# Designing a minibinder for a DUF3846 protein

Target, a DUF3846 domain-containing protein from Enterobacteriaceae: MALLISADDRITRLSPLDLEGSRDNDGAFSLADMQQLVGGYIEAVKLNPVIVHENIRYCWLIINEEGKLLSLPVNKNATLLVKSVISPGDYIVGNALMLEETEFQ

Starting binder, 88 residues: MDRREILSRELDFAERQVRQGEFEGDYRALKRRLVDALLEAGISPEEARAAIRAFRRVARRPPDEISEEDREAFLAASRRLRRKHLGE

The predicted pose of the binder on its target:
Amino acid sequence: MALLISADDRITRLSPLDLEGSRDNDGAFSLADMQQLVGGYIEAVKLNPVIVHENIRYCWLIINEEGKLLSLPVNKNATLLVKSVISPGDYIVGNALMLEETEFQ
Amino acid sequence: MDRREILSRELDFAERQVRQGEFEGDYRALKRRLVDALLEAGISPEEARAAIRAFRRVARRPPDEISEEDREAFLAASRRLRRKHLGE
Repeated sequence: MALLISADDRITRLSPLDLEGSRDNDGAFSLADMQQLVGGYIEAVKLNPVIVHENIRYCWLIINEEGKLLSLPVNKNATLLVKSVISPGDYIVGNALMLEETEFQ
Repeated sequence: MDRREILSRELDFAERQVRQGEFEGDYRALKRRLVDALLEAGISPEEARAAIRAFRRVARRPPDEISEEDREAFLAASRRLRRKHLGE
């Protein structure tokens, strides 16, 4: 079960099974669905160490590849959640999708 | 060091890696360095995106899969940035 953190401070749980384009993708989100959720090309950030949130181990952060160049809004919740794995002074912009290991191919 | 000098250095580094087809580090780190240098130098988002897309086409591929066309596309984008923003 993935975590969708929108830049408008909404946090929702999401499964590949909830999306028609990902339902038959071996428990992983399809590229097209990830692109739609972030609004463009994706950037996959390996979460090392993994981030445990509400007893779920998140291994991947999916964000817009060009988010800063598109001036997408700062995602304060995502930035705080992944602070341990991004560089000091860095931040997340736009919608962010946190994935379990098997949810990203 | 001023922002234009930083951009010149970062372009030199990116160009060298693209010419060699060998990238010194993780793609995300290399991309962030280049994006930061472009934005700090006041380059428009559209020009920055064009350069970063050209960089992605070479920097994310194995050396033997990099076409000469994609290599030259990045080097040309870099020359345009230097001419327009660095006075070269």

The site combines the target's acidic Glu43, Glu65, Glu66 and Asp90 with its hydrophobic Leu69 and Leu70. The binder meets it with helices 2 and 3. All structures and binding changes here are computed predictions, not measurements. Each mutant alters the current lead, the best binder so far.

## Mutant 1

Could Tyr27Gln, Arg28Lys and Lys31Val weaken the interaction with the target?

Result: Yes, they likely weaken it greatly. In helix 2 of the lead, Tyr27 hydrogen-bonds to the target's Glu65, Arg28 pairs with its Glu43, and Lys31 forms salt bridges with both. The mutant cannot be placed reliably. Valine's lack of charge may matter, but the mutations are not tested separately.

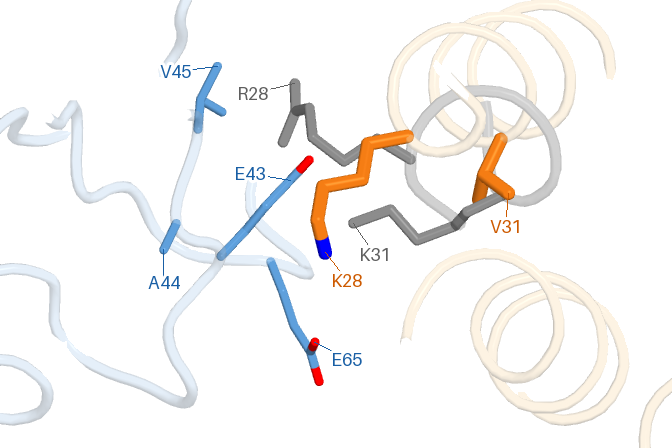
Arg28Lys and Lys31Val near the target's Glu43 and Glu65, with old side chains gray, new ones orange and target residues blue. In every panel, a dashed line is a polar contact in that particular model; the text counts only contacts that most of the models share.

## Mutant 2

What happens to binding when the binder carries Arg49Trp?

Result: Binding probably deteriorates sharply. Arg49, in helix 3, forms a salt bridge with the target's Glu66 and lies against its Leu69 and Leu70. No dependable complex emerges with tryptophan, which is greasy but lacks arginine's charge and flexibility.

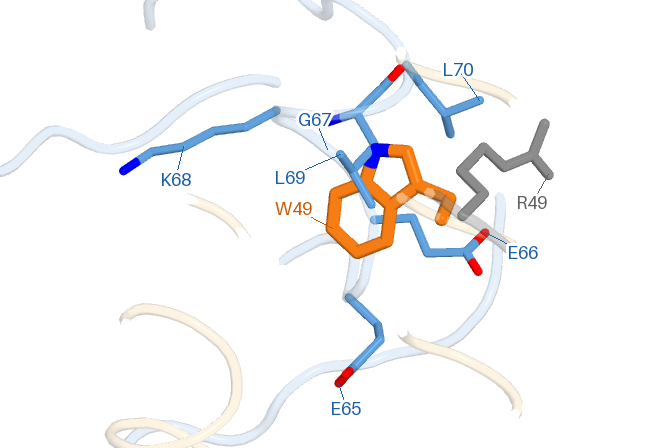
Arg49Trp laid onto the lead's pose, near the target's Glu66, Leu69 and Leu70.

## Mutant 3

Do Asp26Pro, Ala51Phe and Ala73Glu strengthen the binder's hold?

Result: Yes, predicted binding strengthens greatly, and this becomes the current lead. These positions, in a loop, helix 3 and helix 4 respectively, make no lasting target contact before or after. Elsewhere, the binder's Tyr27 now rests against the target's Glu65, and its Ala48 against Leu69. The mutations may help indirectly by adjusting the fold.

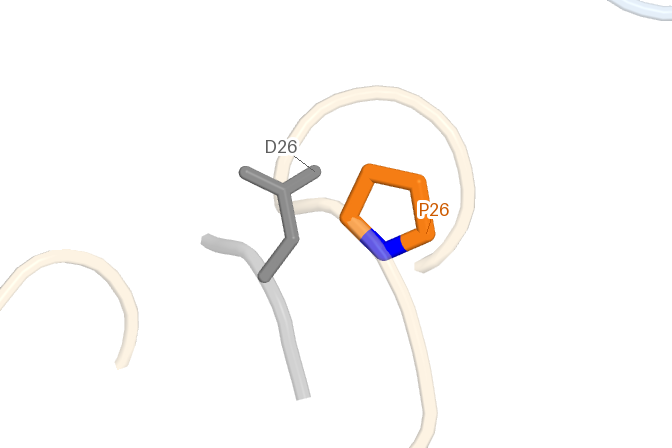
Asp26Pro, with no target residue close enough to draw.

## Mutant 4

Could Arg49Ser weaken the interaction?

Result: Yes, it likely weakens it severely. Serine hydrogen-bonds to the target's Glu66, but the salt bridge and the packing against Glu66, Leu69 and Leu70 disappear. Together with the tryptophan result, this suggests the position needs both reach and positive charge.

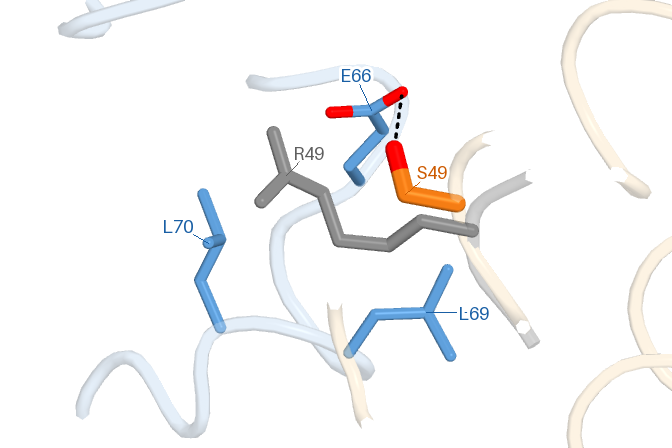
Arg49Ser beside the target's Glu66, Leu69 and Leu70.

## Mutant 5

What happens to binding with Ile52Met?

Result: Binding probably improves, and the mutation joins the current lead. Both side chains touch the target's Leu69 from helix 3, so the contacts alone do not explain the gain. Unbranched, flexible methionine may fit the leucine more snugly.

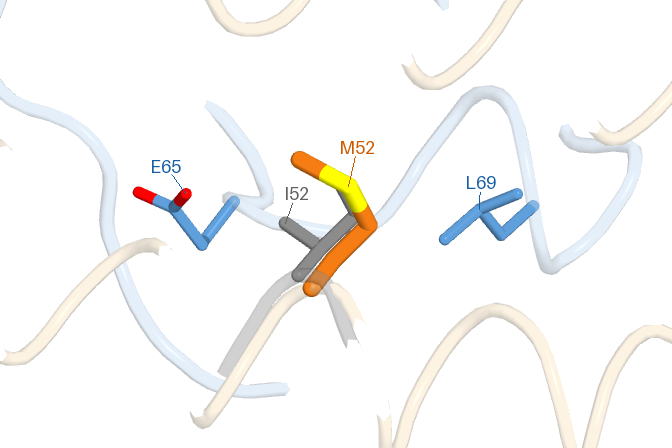
Ile52Met near the target's Glu65 and Leu69.

## Mutant 6

Does Ala76Glu strengthen the binder's hold?

Result: No, predicted binding stays roughly where it was, and the lead is unchanged. Neither side chain at this helix 4 position engages the target, which may be why the added charge matters little.

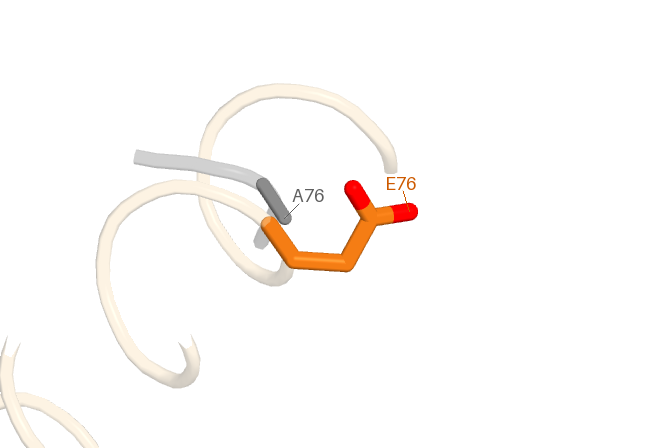
Ala76Glu, with no target residue within drawing range.

## Mutant 7

Could Gln20Glu, Glu22Lys and Ala76Glu weaken the interaction?

Result: Unlikely; it should stay similar. These positions, in helix 1, the following loop and helix 4, stay clear of the target while their charges change. None of the mutations is carried forward.

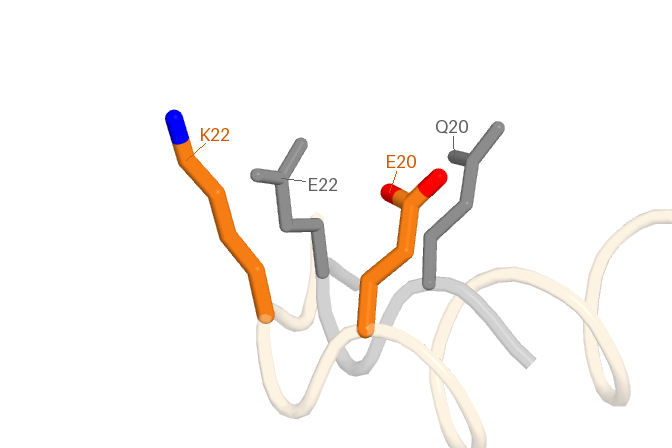
Gln20Glu and Glu22Lys, with no target residue near enough to show.

## Mutant 8

What happens to binding with Lys31Arg, Arg32Ser and Ala48Trp?

Result: Binding probably deteriorates badly, and the binder's placement becomes uncertain. The lead's Arg32 lies against the target's Asp90 and hydrogen-bonds to the backbone of its Pro88 and Gly89, probably beyond serine's reach. Tryptophan could crowd the target's Leu69, and arginine may not reproduce Lys31's fit. Any of these could be responsible.

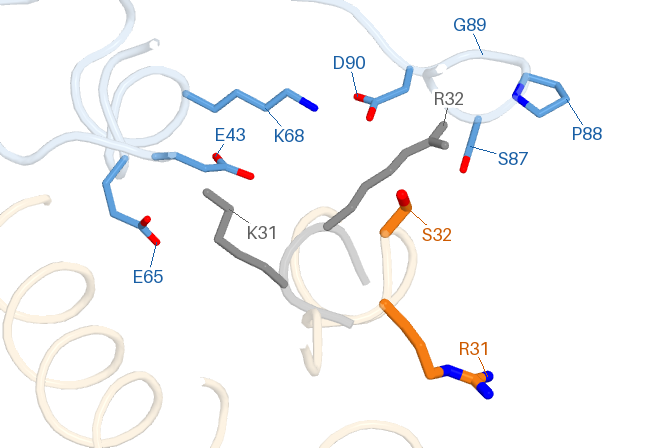
Arg32Ser and Lys31Arg laid onto the lead's pose, near the target's Glu43, Glu65, Pro88, Gly89 and Asp90.

## Mutant 9

Do Arg28Phe, Arg32Phe and Arg49Ile strengthen the binder's hold?

Result: No, predicted binding gets much weaker, with no trustworthy arrangement of the pair. In the lead, Arg28 pairs with the target's Glu43 and Asp90, Arg32 bonds to its loop backbone, and Arg49 pairs with its Glu66. Hydrophobic replacements offer neither charge nor side-chain hydrogen bonds, a plausible handicap on this acidic surface.

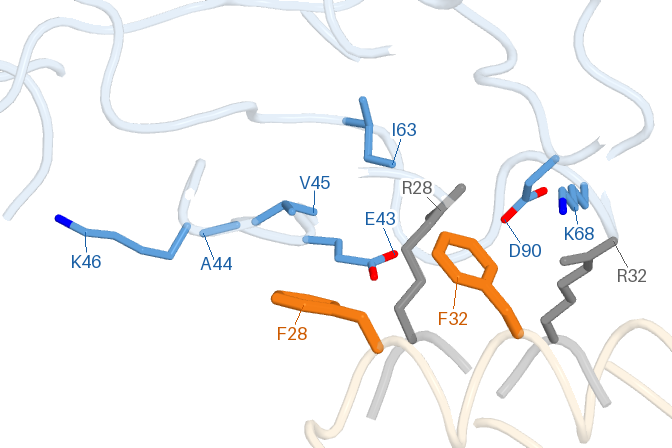
Arg28Phe and Arg32Phe near the target's Glu43, Lys68 and Asp90.

## Mutant 10

Could Pro26Asp, Ile43Val and Ser67Thr weaken the interaction?

Result: Yes, they likely weaken it. All sit in binder loops without steady target contact, yet Met52 loses the target's Leu69, and Arg56 loses its salt bridge to the target's Glu65 while gaining contact with Tyr41. Undoing the earlier proline may contribute, though it is not tested alone.

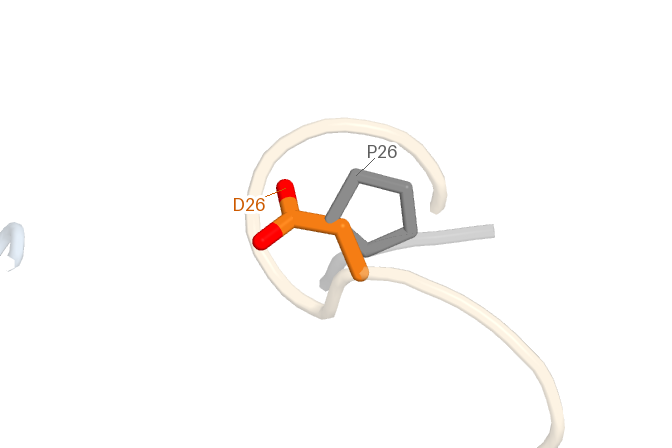
Pro26Asp, with no target residue close enough to appear.

## Mutant 11

What happens to binding with Tyr27Phe, Leu39His and Arg56Phe?

Result: Binding probably deteriorates steeply, and no convincing complex forms in the model. Phenylalanine can supply neither Tyr27's hydrogen bond nor Arg56's salt bridge to the target's Glu65. Histidine is also a more polar partner than Leu39 for the target's Leu69. Their separate effects are unknown.

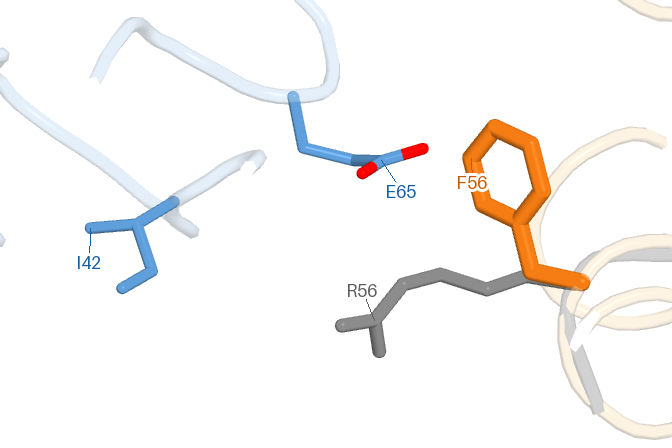
Arg56Phe laid onto the lead's pose, beside the target's Ile42 and Glu65.

## Mutant 12

Do Lys31Tyr, Val35Arg and Arg53Ala strengthen the binder's hold?

Result: No, predicted binding gets far weaker, and the binder shifts. Tyr31 merely leans on the target's Glu65. Arg35 keeps valine's contact with the target's Leu69 and takes over Lys31's links to Glu43 and the Glu65 backbone. However, Ala53 gives up the target's Tyr41 and Glu66, and the binder's Arg28 loses its salt bridges. The new contacts apparently cannot compensate.

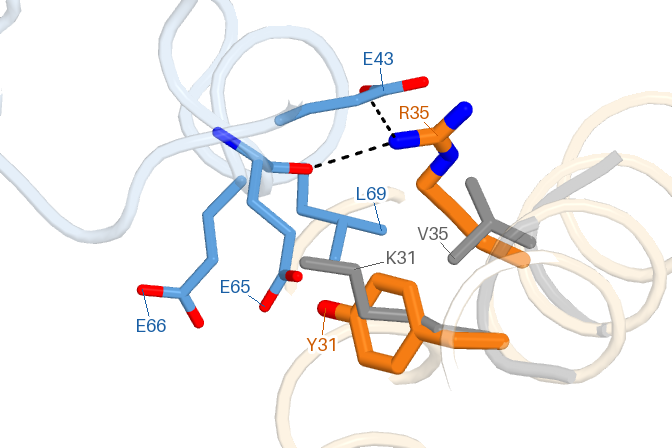
Lys31Tyr and Val35Arg, with the old binder laid onto the new pose, near the target's Glu43, Glu65 and Leu69.

## Mutant 13

Could Arg53Ile weaken the interaction?

Result: Yes, it likely weakens it greatly. Arg53, in helix 3, lies against the target's Tyr41 and pairs with its Glu66, whereas isoleucine only grazes Glu66. The binder's Arg32 also loses its bond to the target's Gly89, and Ala48 loses Leu69. A long, charged side chain here seems to steady the wider interface.

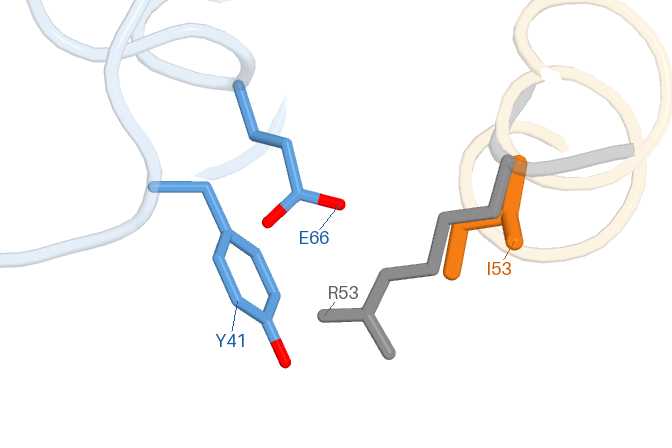
Arg53Ile beside the target's Tyr41 and Glu66.

## Mutant 14

What happens to binding with Lys31Ala, Leu39Arg and Arg53Ser?

Result: Binding probably deteriorates heavily, leaving the binder's position unresolved. Alanine and serine cannot form the lead's salt bridges to the target's Glu43, Glu65 and Glu66. Arginine replaces a hydrophobic partner of the target's Leu69 and brings charge near its Lys68. Each could contribute.

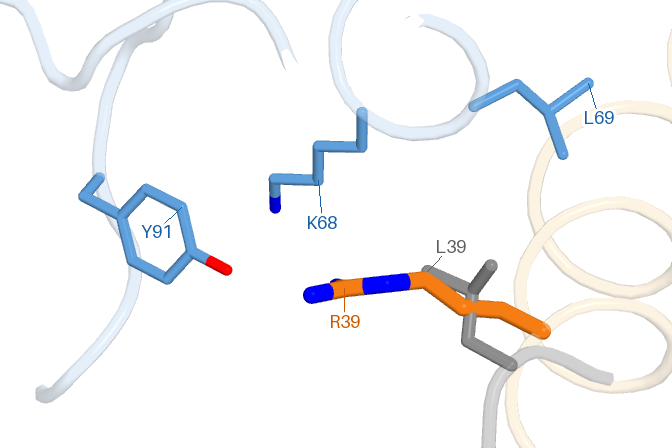
Leu39Arg near the target's Lys68, Leu69 and Tyr91.

## Mutant 15

Do Lys31Arg, Arg56Val and His85Phe strengthen the binder's hold?

Result: No, predicted binding gets much weaker, and the modelled complex is unreliable. Valine cannot keep Arg56's salt bridge to the target's Glu65, while His85, in helix 4, has no regular contact to lose. Lys31Arg preserves charge but is never tried alone, so its role remains open.

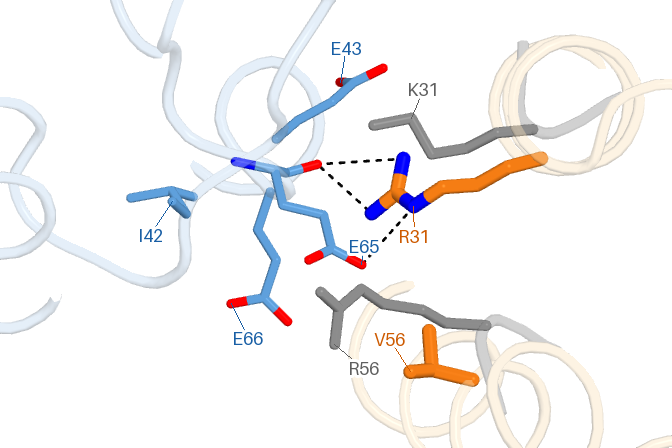
Lys31Arg and Arg56Val near the target's Glu43 and Glu65.

## Mutant 16

Could Asp36Glu, Ser67Pro and His85Asn weaken the interaction?

Result: Unlikely; they should strengthen it, and this becomes the current lead. These positions, in helix 2, a loop and helix 4, have no persistent target contact before or after, so contacts do not explain the gain. Glutamate suits a helix better than aspartate, and proline may stiffen the loop, but neither is tested alone.

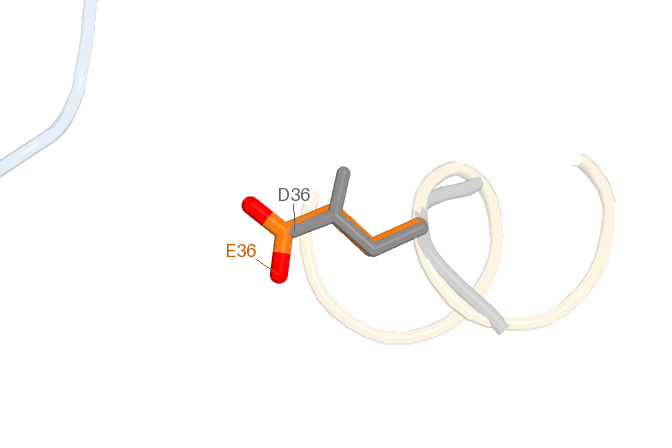
Asp36Glu, with no target residue near enough to draw.

## What the target wants

Mutant 16 is the best overall, predicted to bind far better than the starting binder. It carries Asp26Pro, Asp36Glu, Ala51Phe, Ile52Met, Ser67Pro, Ala73Glu and His85Asn.

Final binder: MDRREILSRELDFAERQVRQGEFEGPYRALKRRLVEALLEAGISPEEARAFMRAFRRVARRPPDEIPEEDREEFLAASRRLRRKNLGE

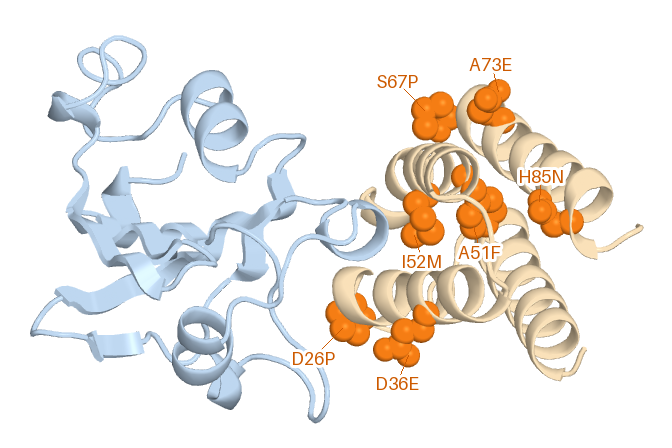
The final complex, with the target pale blue, the binder pale orange and side chains that differ from the start as orange spheres.

The predictions favor long, positive binder side chains facing the target's acids: Arg28 at Glu43 and Asp90, Lys31 at Glu43 and Glu65, Arg56 at Glu65, and Arg49 and Arg53 at Glu66. The evidence is clearest for those last two, which also pack against the target's leucines and Tyr41, respectively. The binder's Tyr27 and Arg32 add hydrogen bonds to the target's Glu65 and its Pro88–Gly89 backbone.

Around the target's Leu69, the predictions favor nonpolar binder residues: Val35, Leu39, Ala48 and Met52, with methionine preferred to isoleucine. Changes away from the interface can help too, presumably through the fold. They argue against replacing the interface's basic residues with short or hydrophobic ones and, less firmly because the mutations come in groups, against bringing charge, polarity or bulky rings into the cluster around Leu69.